The starting design is a helical minibinder of 72 residues that rests its third and fourth helices against the target, a methyltransferase type 11 domain-containing protein from Euacanthomorphacea.

Target sequence: MSDSSRTADDARAAFQSCKSRDPKDQVQFYDSWAENYEEDHTLMSYRAPDLAVNFLSDHFSGNPEDALVLDVACGSGWVARVMVKLGFRLFVGVDGSKGMLEQAAQTGLYQDLKLALLGPEPLPAPPDTFDVVIMVGALDDGFAPVSVVRELCNAAKPGGLVCMARGDHRATSSHRYKKDLERELQLMEEDGLWSLVRVQHVHRYMEDPHVTQEEQEEQEEQEEQEERYITGNIYLYRKSSRAAVHS

Starting design: PSEEDRRELEELFAEIEKEFPEQAESLREQVRKYEEGEKVNLRELFSKVEKLKEAFGSKSSRLFELLIKAIR

This is the structural model for those sequences.
């Protein structure tokens, strides 16, 4: 039997093994990684679920126990576990990895879990339904396409909240994705589909999972601790209560 | 919900009724109460569907979706 103790180096190696795979291989990788996913992200100081949920909760009005939540790219159910501490009780989860959904099912928190690879498949969520739509992660090149954010907005009820979190990964394709994402969010606002509530910039989103051993040694030698982290953003929008009509 | 969604929901109710007549009646009553203007407790509704999950597997997922459409 293999030793189940994991280190930050193990976590970075796991994360890095996925970076050059096509989307179909990425699903298989997450299936195999599912049992270690949360531990490895904890070892890399990943706090996005906590940060996004707390940020969302600060702007949520009403009774959390009555709110229907759609957790998109829910993975192992981390977001729901944080949200339940704040009084939320009703979760529907969607993820492209069966192995991750098996982890999410073990939480016992989700009323429904749906398998869908976002992009090739539509978001399996009815329109105008959810009080909260949240997507922490998977908003990057090779994962969910930018177009998914229109589906997130569509699933939210009028006046509902849509919360999205992503890390600023170093790859050029990730930078291009961010520009395209932020342009789309803005276009949707200009079209009257939703209104920006707030963007929270996160200085320490997680330790950079793509740092090489050589780079890590240089950072330690130079004592540049902030270079170990990537930044990120939490975007919070409110779906319009009715179509913007200017007539 | 669409007319097709309503038809599918009724088909699921009929299927449930074959083995779980009391549960099917309870779910139909919740939808009827909503149509008469009463508020529906989502926690109670989802609890009833949860009890059916083992018997219906993936059909319970579609049942959740159709019930949400009918009462939201």
């Amino acid at each position: 039997m293999s030793d189940s103790s994991r280190t930050a180096d193990d976590a970075r190696a796991a994360f890095q093994s996925c970076k050059s795979r096509d989307p179909k291989d990425q699903v298989q990788f997450y299936d195999s990684w599912a049992e270690n996913y949360e531990e490895d992200h904890t070892l890399m100081s990943y706090r996005a679920p906590d940060l996004a949920v707390n940020f969302l909760s600060d702007h949520f009005s009403g009774n959390p126990e009555d709110a229907l939540v759609l957790d998109v790219a829910c993975g192992s159910g981390w977001v729901a576990r944080v949200m339940v501490k704040l009084g939320f009780r009703l979760f529907v989860g969607v993820d492209g990895s069966k192995g991750m959904l098996e982890q999410a099912a073990q939480t016992g928190l989700y009323q429904d879990l749906k398998l869908a690879l976002l992009g090739p498949e539509p978001l399996p969520a009815p329109p105008d339904t959810f009080d909260v739509v949240i997507m922490v992660g998977a908003l990057d090149d090779g994962f969910a396409p930018v177009s998914v954010v229109r589906e997130l907005c569509n699933a939210a009820k009028p006046g509902g909240l849509v919360c999205m979190a992503r890390g600023d990964h170093r790859a050029t394709s990730s930078h291009r994705y961010k520009k395209d994402l932020e342009r789309e969010l803005q276009l949707m606002e200009e079209d009257g589909l939703w209104s920006l509530v707030r963007v929270q910039h996160v200085h320490r989103y997680m330790e950079d999972p793509h740092v090489t051993q050589e780079e890590q040694e240089e950072q330690e030698e130079q004592e540049e601790q902030e270079e170990r982290y990537i930044t990120g953003n939490i975007y919070l929008y409110r779906k319009s209560s009715r179509a913007a009509v200017h007539s | 919900p669409s007319e097709e969604d309503r038809r599918e929901l009724e088909e699921l109710f009929a299927e449930i009724e074959k083995e779980f007549p009391e549960q099917a009646e309870s779910l139909r009553e919740q939808v009827r109460k909503y149509e008469e203007g009463e508020k529906v407790n989502l926690r109670e509704l989802f609890s009833k569907v949860e009890k059916l999950k083992e018997a219906f597997g993936s059909k319970s997922s579609r049942l959740f979706e159709l019930l949400i459409k009918a009462i939201r």

From the binder's third helix, L42 and R43 lie against target L90, while F46 and K53 meet target Q111. Along the fourth, S61 hydrogen bonds to target D112, F64 covers target Q111 and D112, and E65 forms a salt bridge with target K114. Binder I68 and K69 rest on target L68 and P126, respectively.

All structures and binding effects here are computed, not measured. Each variant is compared with the template, the best design up to that point, and edited positions always belong to the binder.

## Positions 56 and 60

True or false: F to L at position 56 with S to Y at position 60 would favor binding. True, the prediction improves.

Position 56, in the third helix, has no lasting contact with the target as either residue. In the fourth helix, S60 has none either, but the longer Y60 hydrogen bonds to the backbone of target Q111. Binder E50 also picks up a hydrogen bond to Q111. Tyrosine's reach is a plausible source of the gain, though the edits are not separated. This variant becomes the template.

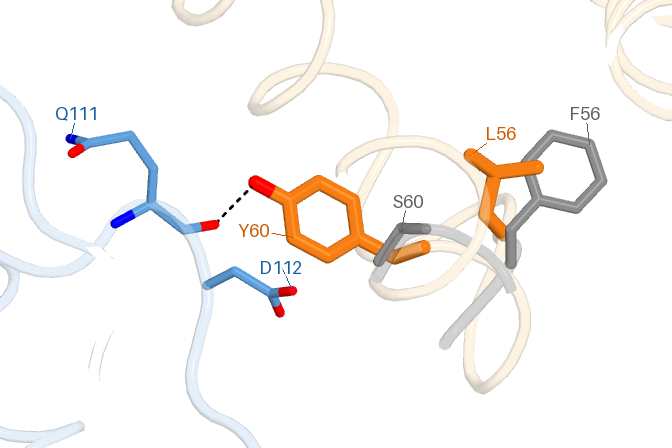
S to Y at 60 and F to L at 56 near target Q111 and D112, with old side chains gray, new ones orange and target residues blue. In every panel, a dashed line is a polar contact in that particular model; a bond that most other predictions lack is treated as absent in the text.

## Positions 49, 64 and 68

With V to L at position 49, F to V at 64 and I to L at 68, does predicted binding drop? No, it climbs.

Position 49 stays off the target. F64 spreads over target V92, Q111 and D112, whereas the smaller V64 touches only D112. Binder L68 keeps the isoleucine's contacts with target L68 and T129. Nearby, F46 settles against target L68 and Q111, and Y60 against D112, while E50 loses its hydrogen bond. Less bulk at 64 may let these rings seat better, but no single edit can be credited. All three carry forward.

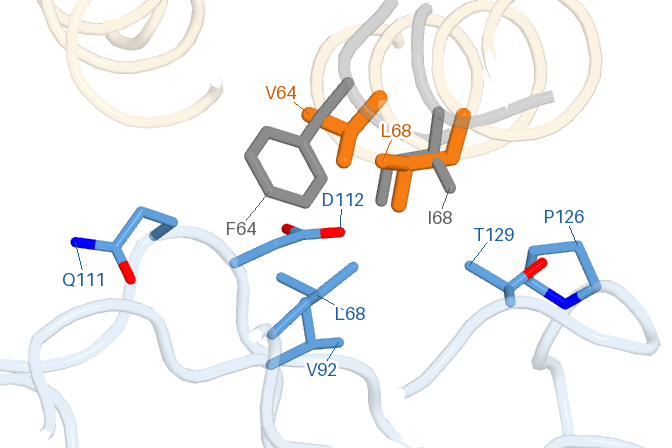
I to L at 68 and F to V at 64, with target L68, V92, Q111, D112, P126 and T129.

## Positions 64 and 68

Is the predicted effect of V to K at position 64 with L to R at 68 positive, negative or null? Strongly negative.

In the template, V64 touches target D112, and binder L68 sits on target L68 and T129. The variant has no reliable placement, so its contacts are unknown. Long, charged side chains are costly to bury, which probably counts against them beside a target leucine.

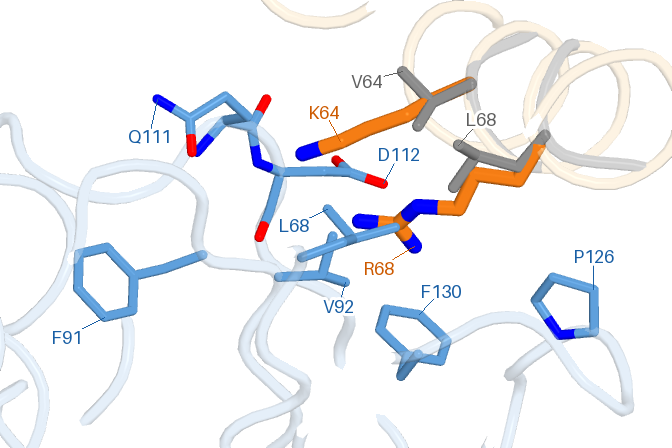
L to R at 68 and V to K at 64, laid onto the template's pose near target L68, V92, D112 and P126.

## Positions 46 and 60

What's the verdict on F to Y at position 46 with Y to Q at 60? Unfavorable, with much weaker binding expected.

F46 normally lies against target L68 and Q111, and Y60 engages Q111 and D112. After the edits, the binder cannot be positioned with confidence. A new hydroxyl at 46 may fit poorly near the leucine, and glutamine lacks tyrosine's broad ring. Either change could be responsible.

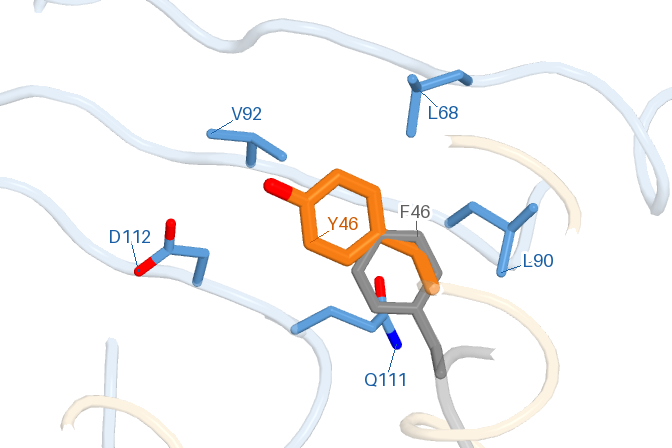
F to Y at 46, with target L68, L90, V92, Q111 and D112.

## Position 64

Is modelled binding worse or better with V to R at position 64? Far worse.

The binder shifts to a different pose. Where V64 touches target D112, R64 lies against Q111 and hydrogen bonds to the backbone of target Y110. An arginine near an aspartate might look attractive, yet no salt bridge appears. The likely lesson is that the template's arrangement cannot house this long, charged residue.

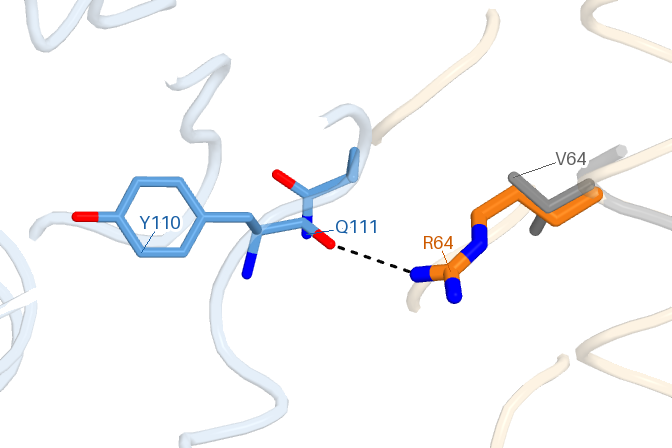
V to R at 64 near target Y110 and Q111, with the old binder laid onto the new pose.

## Positions 42 and 68

True or false: L to F at position 42 with L to A at 68 would favor binding. False; predicted binding falls sharply.

L42 rests on target L90, but F42 only grazes it, along with D66, L68 and K157. Likewise, A68 merely brushes target L68 and T129, where leucine makes firm contact. Alanine is probably too short and the rigid ring may be the wrong shape, though their shares of the loss are unknown.

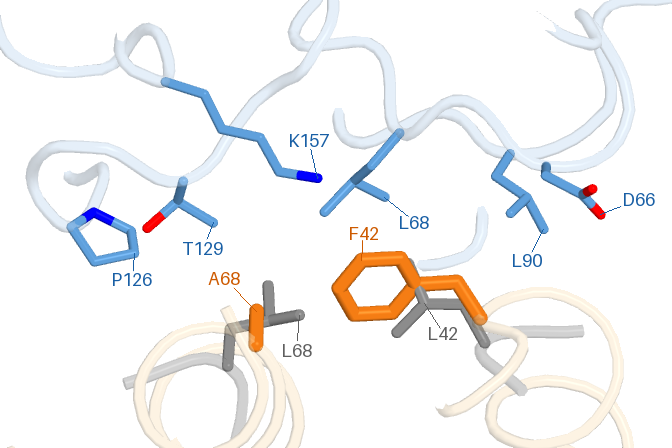
L to F at 42 and L to A at 68, with target D66, L68, L90, P126, T129 and K157.

## Positions 48, 57 and 61

With K to T at position 48, G to R at 57 and S to E at 61, does expected binding drop? Yes, steeply.

Positions 48 and 57 stay clear of the target. S61 hydrogen bonds to target D112 and, through its backbone, to K114. E61 instead puts a negative charge beside D112, and binder E65 loses its salt bridge to K114. Repulsion is the readiest explanation, although replacing a loop glycine could also strain the binder.

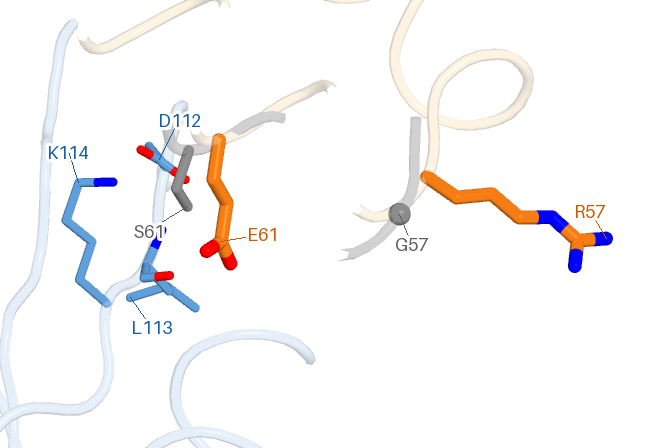
S to E at 61 and G to R at 57, with target D112, L113 and K114.

## Positions 43 and 46

Is the computed effect on affinity of R to I at position 43 with F to I at 46 positive, negative or null? Negative, by a wide margin.

The template's R43 forms salt bridges with target E65 and D66, hydrogen bonds to the backbone of that E65 and leans on L90. F46 covers target L68 and Q111. No dependable pose emerges for the variant. Isoleucine offers neither arginine's charge nor phenylalanine's flat face, so both losses may matter.

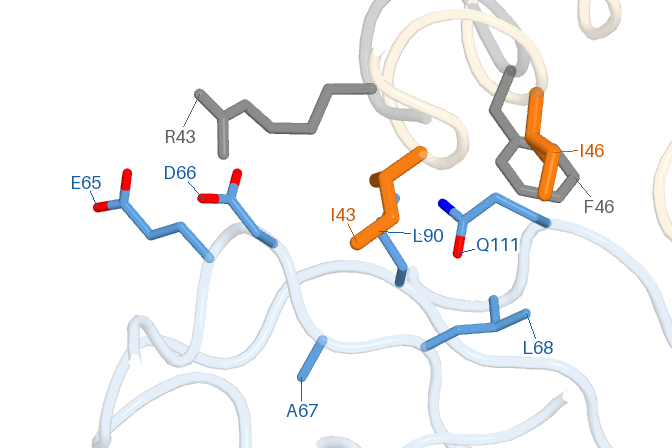
R to I at 43 and F to I at 46, laid onto the template's pose near target E65, D66, L68, L90 and Q111.

## Position 65

What's the verdict on E to D at position 65? Favorable: predicted binding improves.

Binder E65 pairs with target K114 and touches P126. D65 keeps the salt bridge, gives up the proline contact and sits near the like charge of target D112. These contacts do not explain the gain, though a shorter acid may have less freedom to lose on binding. This variant is the new template.

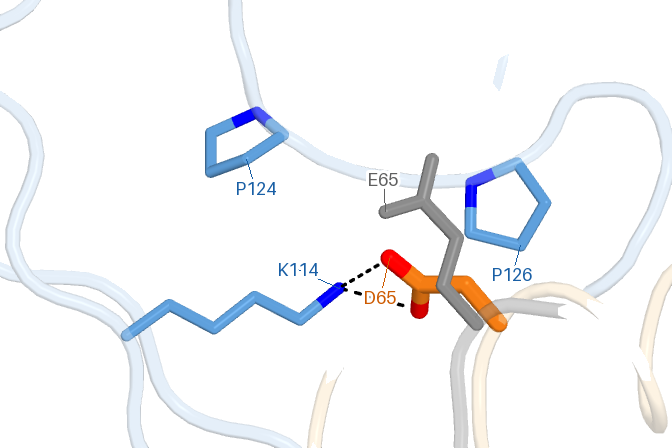
E to D at 65, with target K114, P124 and P126.

## Positions 12 and 20

Is predicted binding worse or better with L to Y at position 12 and F to Y at 20? Neither; it is about the same.

These residues, in the first helix and a following loop, make no sustained target contact before or after. The added hydroxyls appear to be tolerated away from the interface, and the template stays.

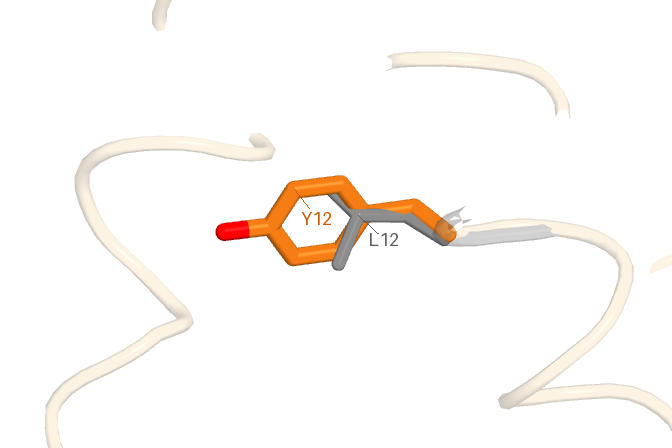
L to Y at 12, with no target residue close enough to draw.

## Positions 45 and 48

True or false: L to V at position 45 with K to L at 48 would favor binding. False; the prediction hardly moves.

Both belong to the third helix, yet neither engages the target in either form. Neighboring F46 gains a contact with target L90, without evident benefit. The edits are not kept.

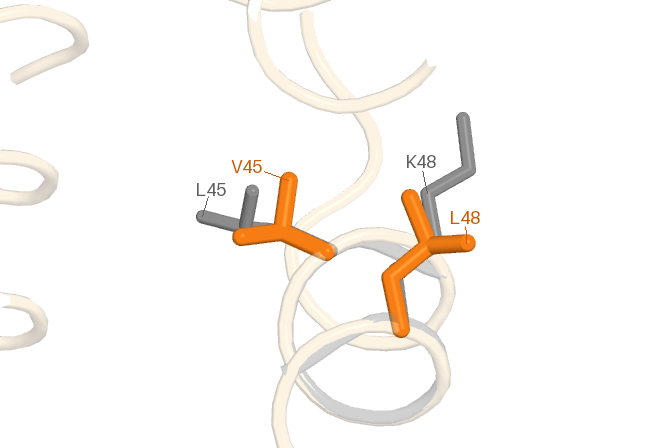
L to V at 45 and K to L at 48, with no target residue close enough to draw.

## Position 59

With K to H at position 59, does modelled binding drop? No, it holds roughly steady.

Although it adjoins Y60 in the fourth helix, position 59 has no regular target contact as lysine or histidine. Its charge seems to matter little, and the template retains lysine.

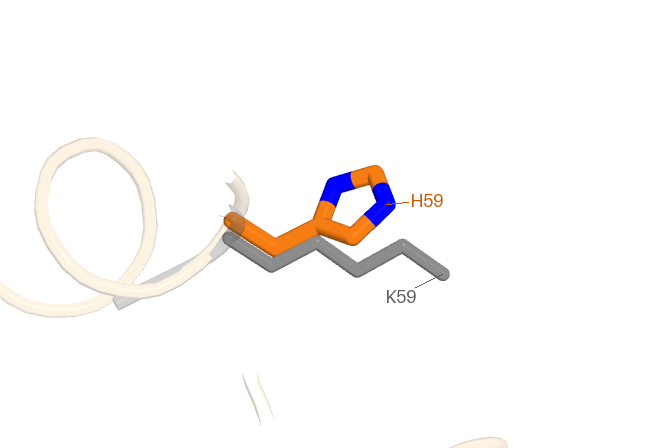
K to H at 59, with no target residue close enough to draw.

## Positions 56, 60 and 65

Is the expected effect of L to F at position 56, Y to S at 60 and D to E at 65 positive, negative or null? Heavily negative.

Each edit restores a starting residue. Position 56 remains off the target, while S60 gives up tyrosine's hold on target Q111 and D112. Binder E65 only skims target K114 and P126, where D65 makes a salt bridge to the lysine. New contacts from S61 to target K114 and V64 to D112 do not compensate. The result agrees with the earlier gains at these positions.

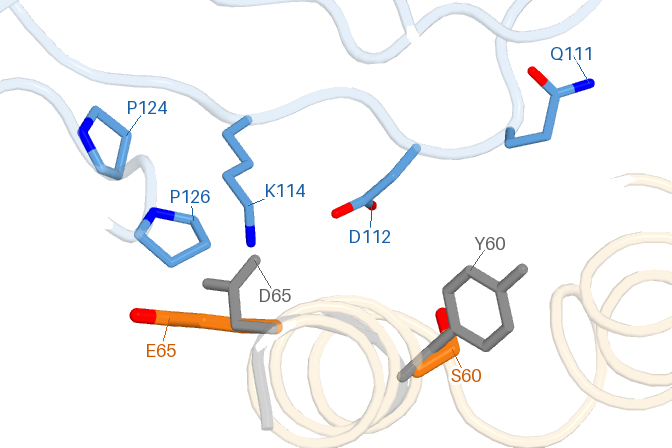
D to E at 65 and Y to S at 60, with target Q111, D112, K114, P124 and P126.

## Positions 42 and 72

What's the verdict on L to I at position 42 with R to Q at 72? Unfavorable, with weaker predicted binding.

L42 spans target L68 and L90, while I42 reaches only L90. At the binder's tip, both R72 and Q72 sit loosely by target D128 and T129. Binder K53 gains a hydrogen bond to the backbone of target Q111, and binder L68 a contact with P126, but these fall short. Isoleucine's different branching may cost packing, and losing a positive charge near D128 could contribute.

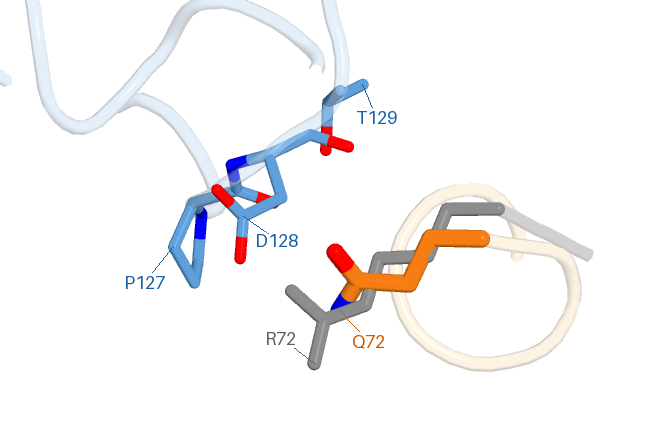
R to Q at 72, with target P127, D128 and T129.

## Positions 2, 65 and 68

Is computed binding worse or better with S to T at position 2, D to E at 65 and L to I at 68? Much worse.

Position 2 does not engage the target, and binder E65 preserves the salt bridge to target K114. I68 touches target L68 but loses T129, and Y60 comes off target D112. Glutamate at 65 is already the weaker choice when tested alone. Isoleucine may add to the loss by loosening the fourth helix's fit.

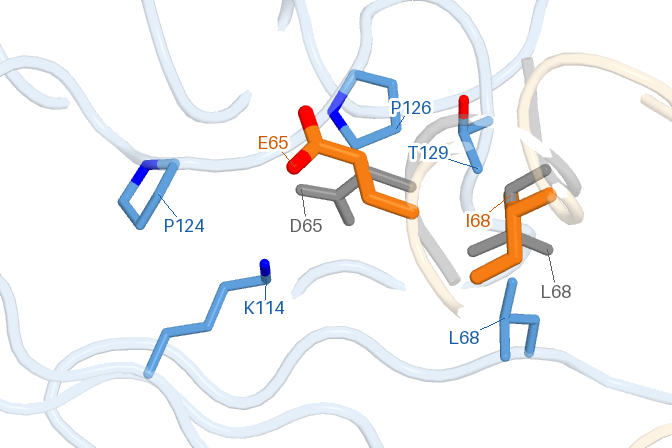
L to I at 68 and D to E at 65, with target L68, K114, P124, P126 and T129.

## Positions 53, 60 and 61

True or false: K to Y at position 53, Y to I at 60 and S to W at 61 would favor binding. False; the prediction is far poorer.

K53 only brushes target Y110 and Q111, but Y60 and S61 hydrogen bond to Q111 and D112, respectively. The variant's pose is too uncertain to read. Isoleucine has no hydroxyl to offer, and tryptophan may be too large for the serine's place.

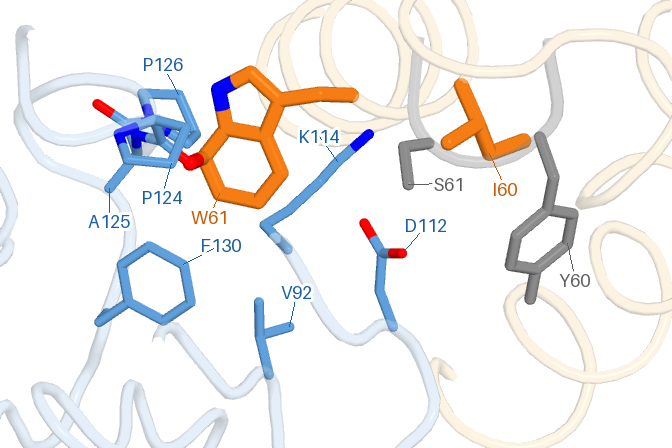
S to W at 61 and Y to I at 60, with target V92, D112, K114, P124, P126 and F130.

## Positions 44, 64 and 69

With E to K at position 44, V to K at 64 and K to A at 69, does predicted binding drop? Yes, substantially.

In the template, E44 is off the target, V64 lightly touches target D112, and K69 lies on target P126. The variant finds no trustworthy placement. Removing the side chain that covers the proline may hurt, and the result again fits a poor tolerance for long, positive residues at 64.

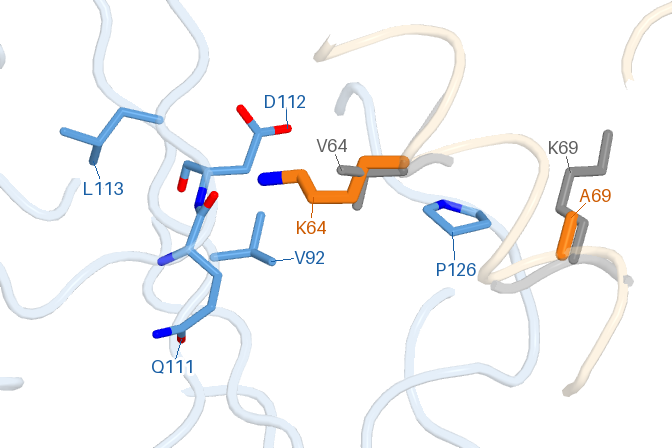
V to K at 64 and K to A at 69, laid onto the template's pose near target V92, Q111, D112 and P126.

## Position 68

Is the modelled effect of L to Y at position 68 positive, negative or null? Markedly negative.

Y68 stays on target L68, trades T129 for V92 and F130, and hydrogen bonds to target Q111. Binder F46 and V64 also gain contact. However, binder R43 loses its salt bridge to target D66 and its packing on E65 and L90, and ends up near the like-charged target R89. The larger ring apparently makes its own contacts at the expense of that anchor.

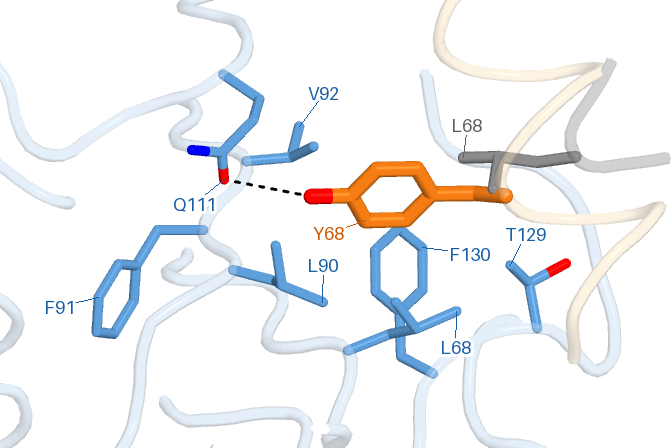
L to Y at 68, with target L68, L90, V92, Q111, T129 and F130.

## What the target wants

The best design is the template established by E to D at position 65, which also carries L49, L56, Y60, V64 and L68. It is predicted to bind far better than the starting design, with a confidently modelled interface.

Final design: PSEEDRRELEELFAEIEKEFPEQAESLREQVRKYEEGEKVNLRELFSKLEKLKEALGSKYSRLVDLLLKAIR

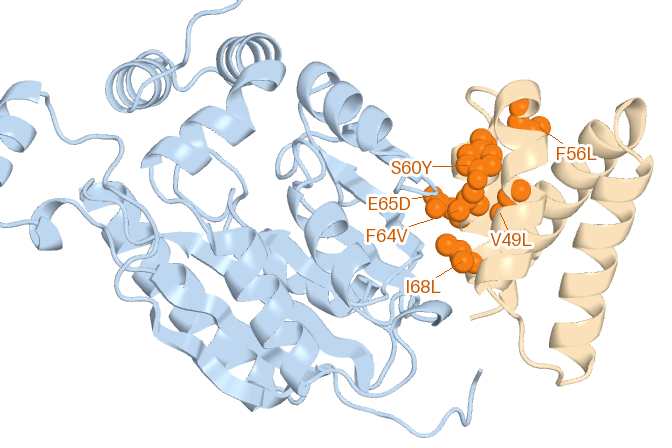
The final complex, with the target pale blue, the binder pale orange and side chains that differ from the start as orange spheres.

The predictions favor well-fitted nonpolar side chains around target L68 and L90: leucine at binder positions 42 and 68, and phenylalanine at 46. Polar contacts flank this patch. Arginine at 43 meets target E65 and D66, tyrosine at 60 reaches the backbone of target Q111, serine at 61 bonds to target D112, and aspartate at 65 pairs with target K114. Lysine at 69 covers target P126, and compact valine suits 64. Many of these preferences come from combined edits, so their individual weights are uncertain.

The clearest things to avoid are arginine at 64, tyrosine at 68 and lengthening the acid at 65. Combined edits also argue against lysine at 64, alanine or arginine at 68, an acid or a bulky ring at 61, and giving up R43, F46 or Y60. The changes tried at 12, 20, 45, 48 and 59 appear to leave predicted binding much as it is.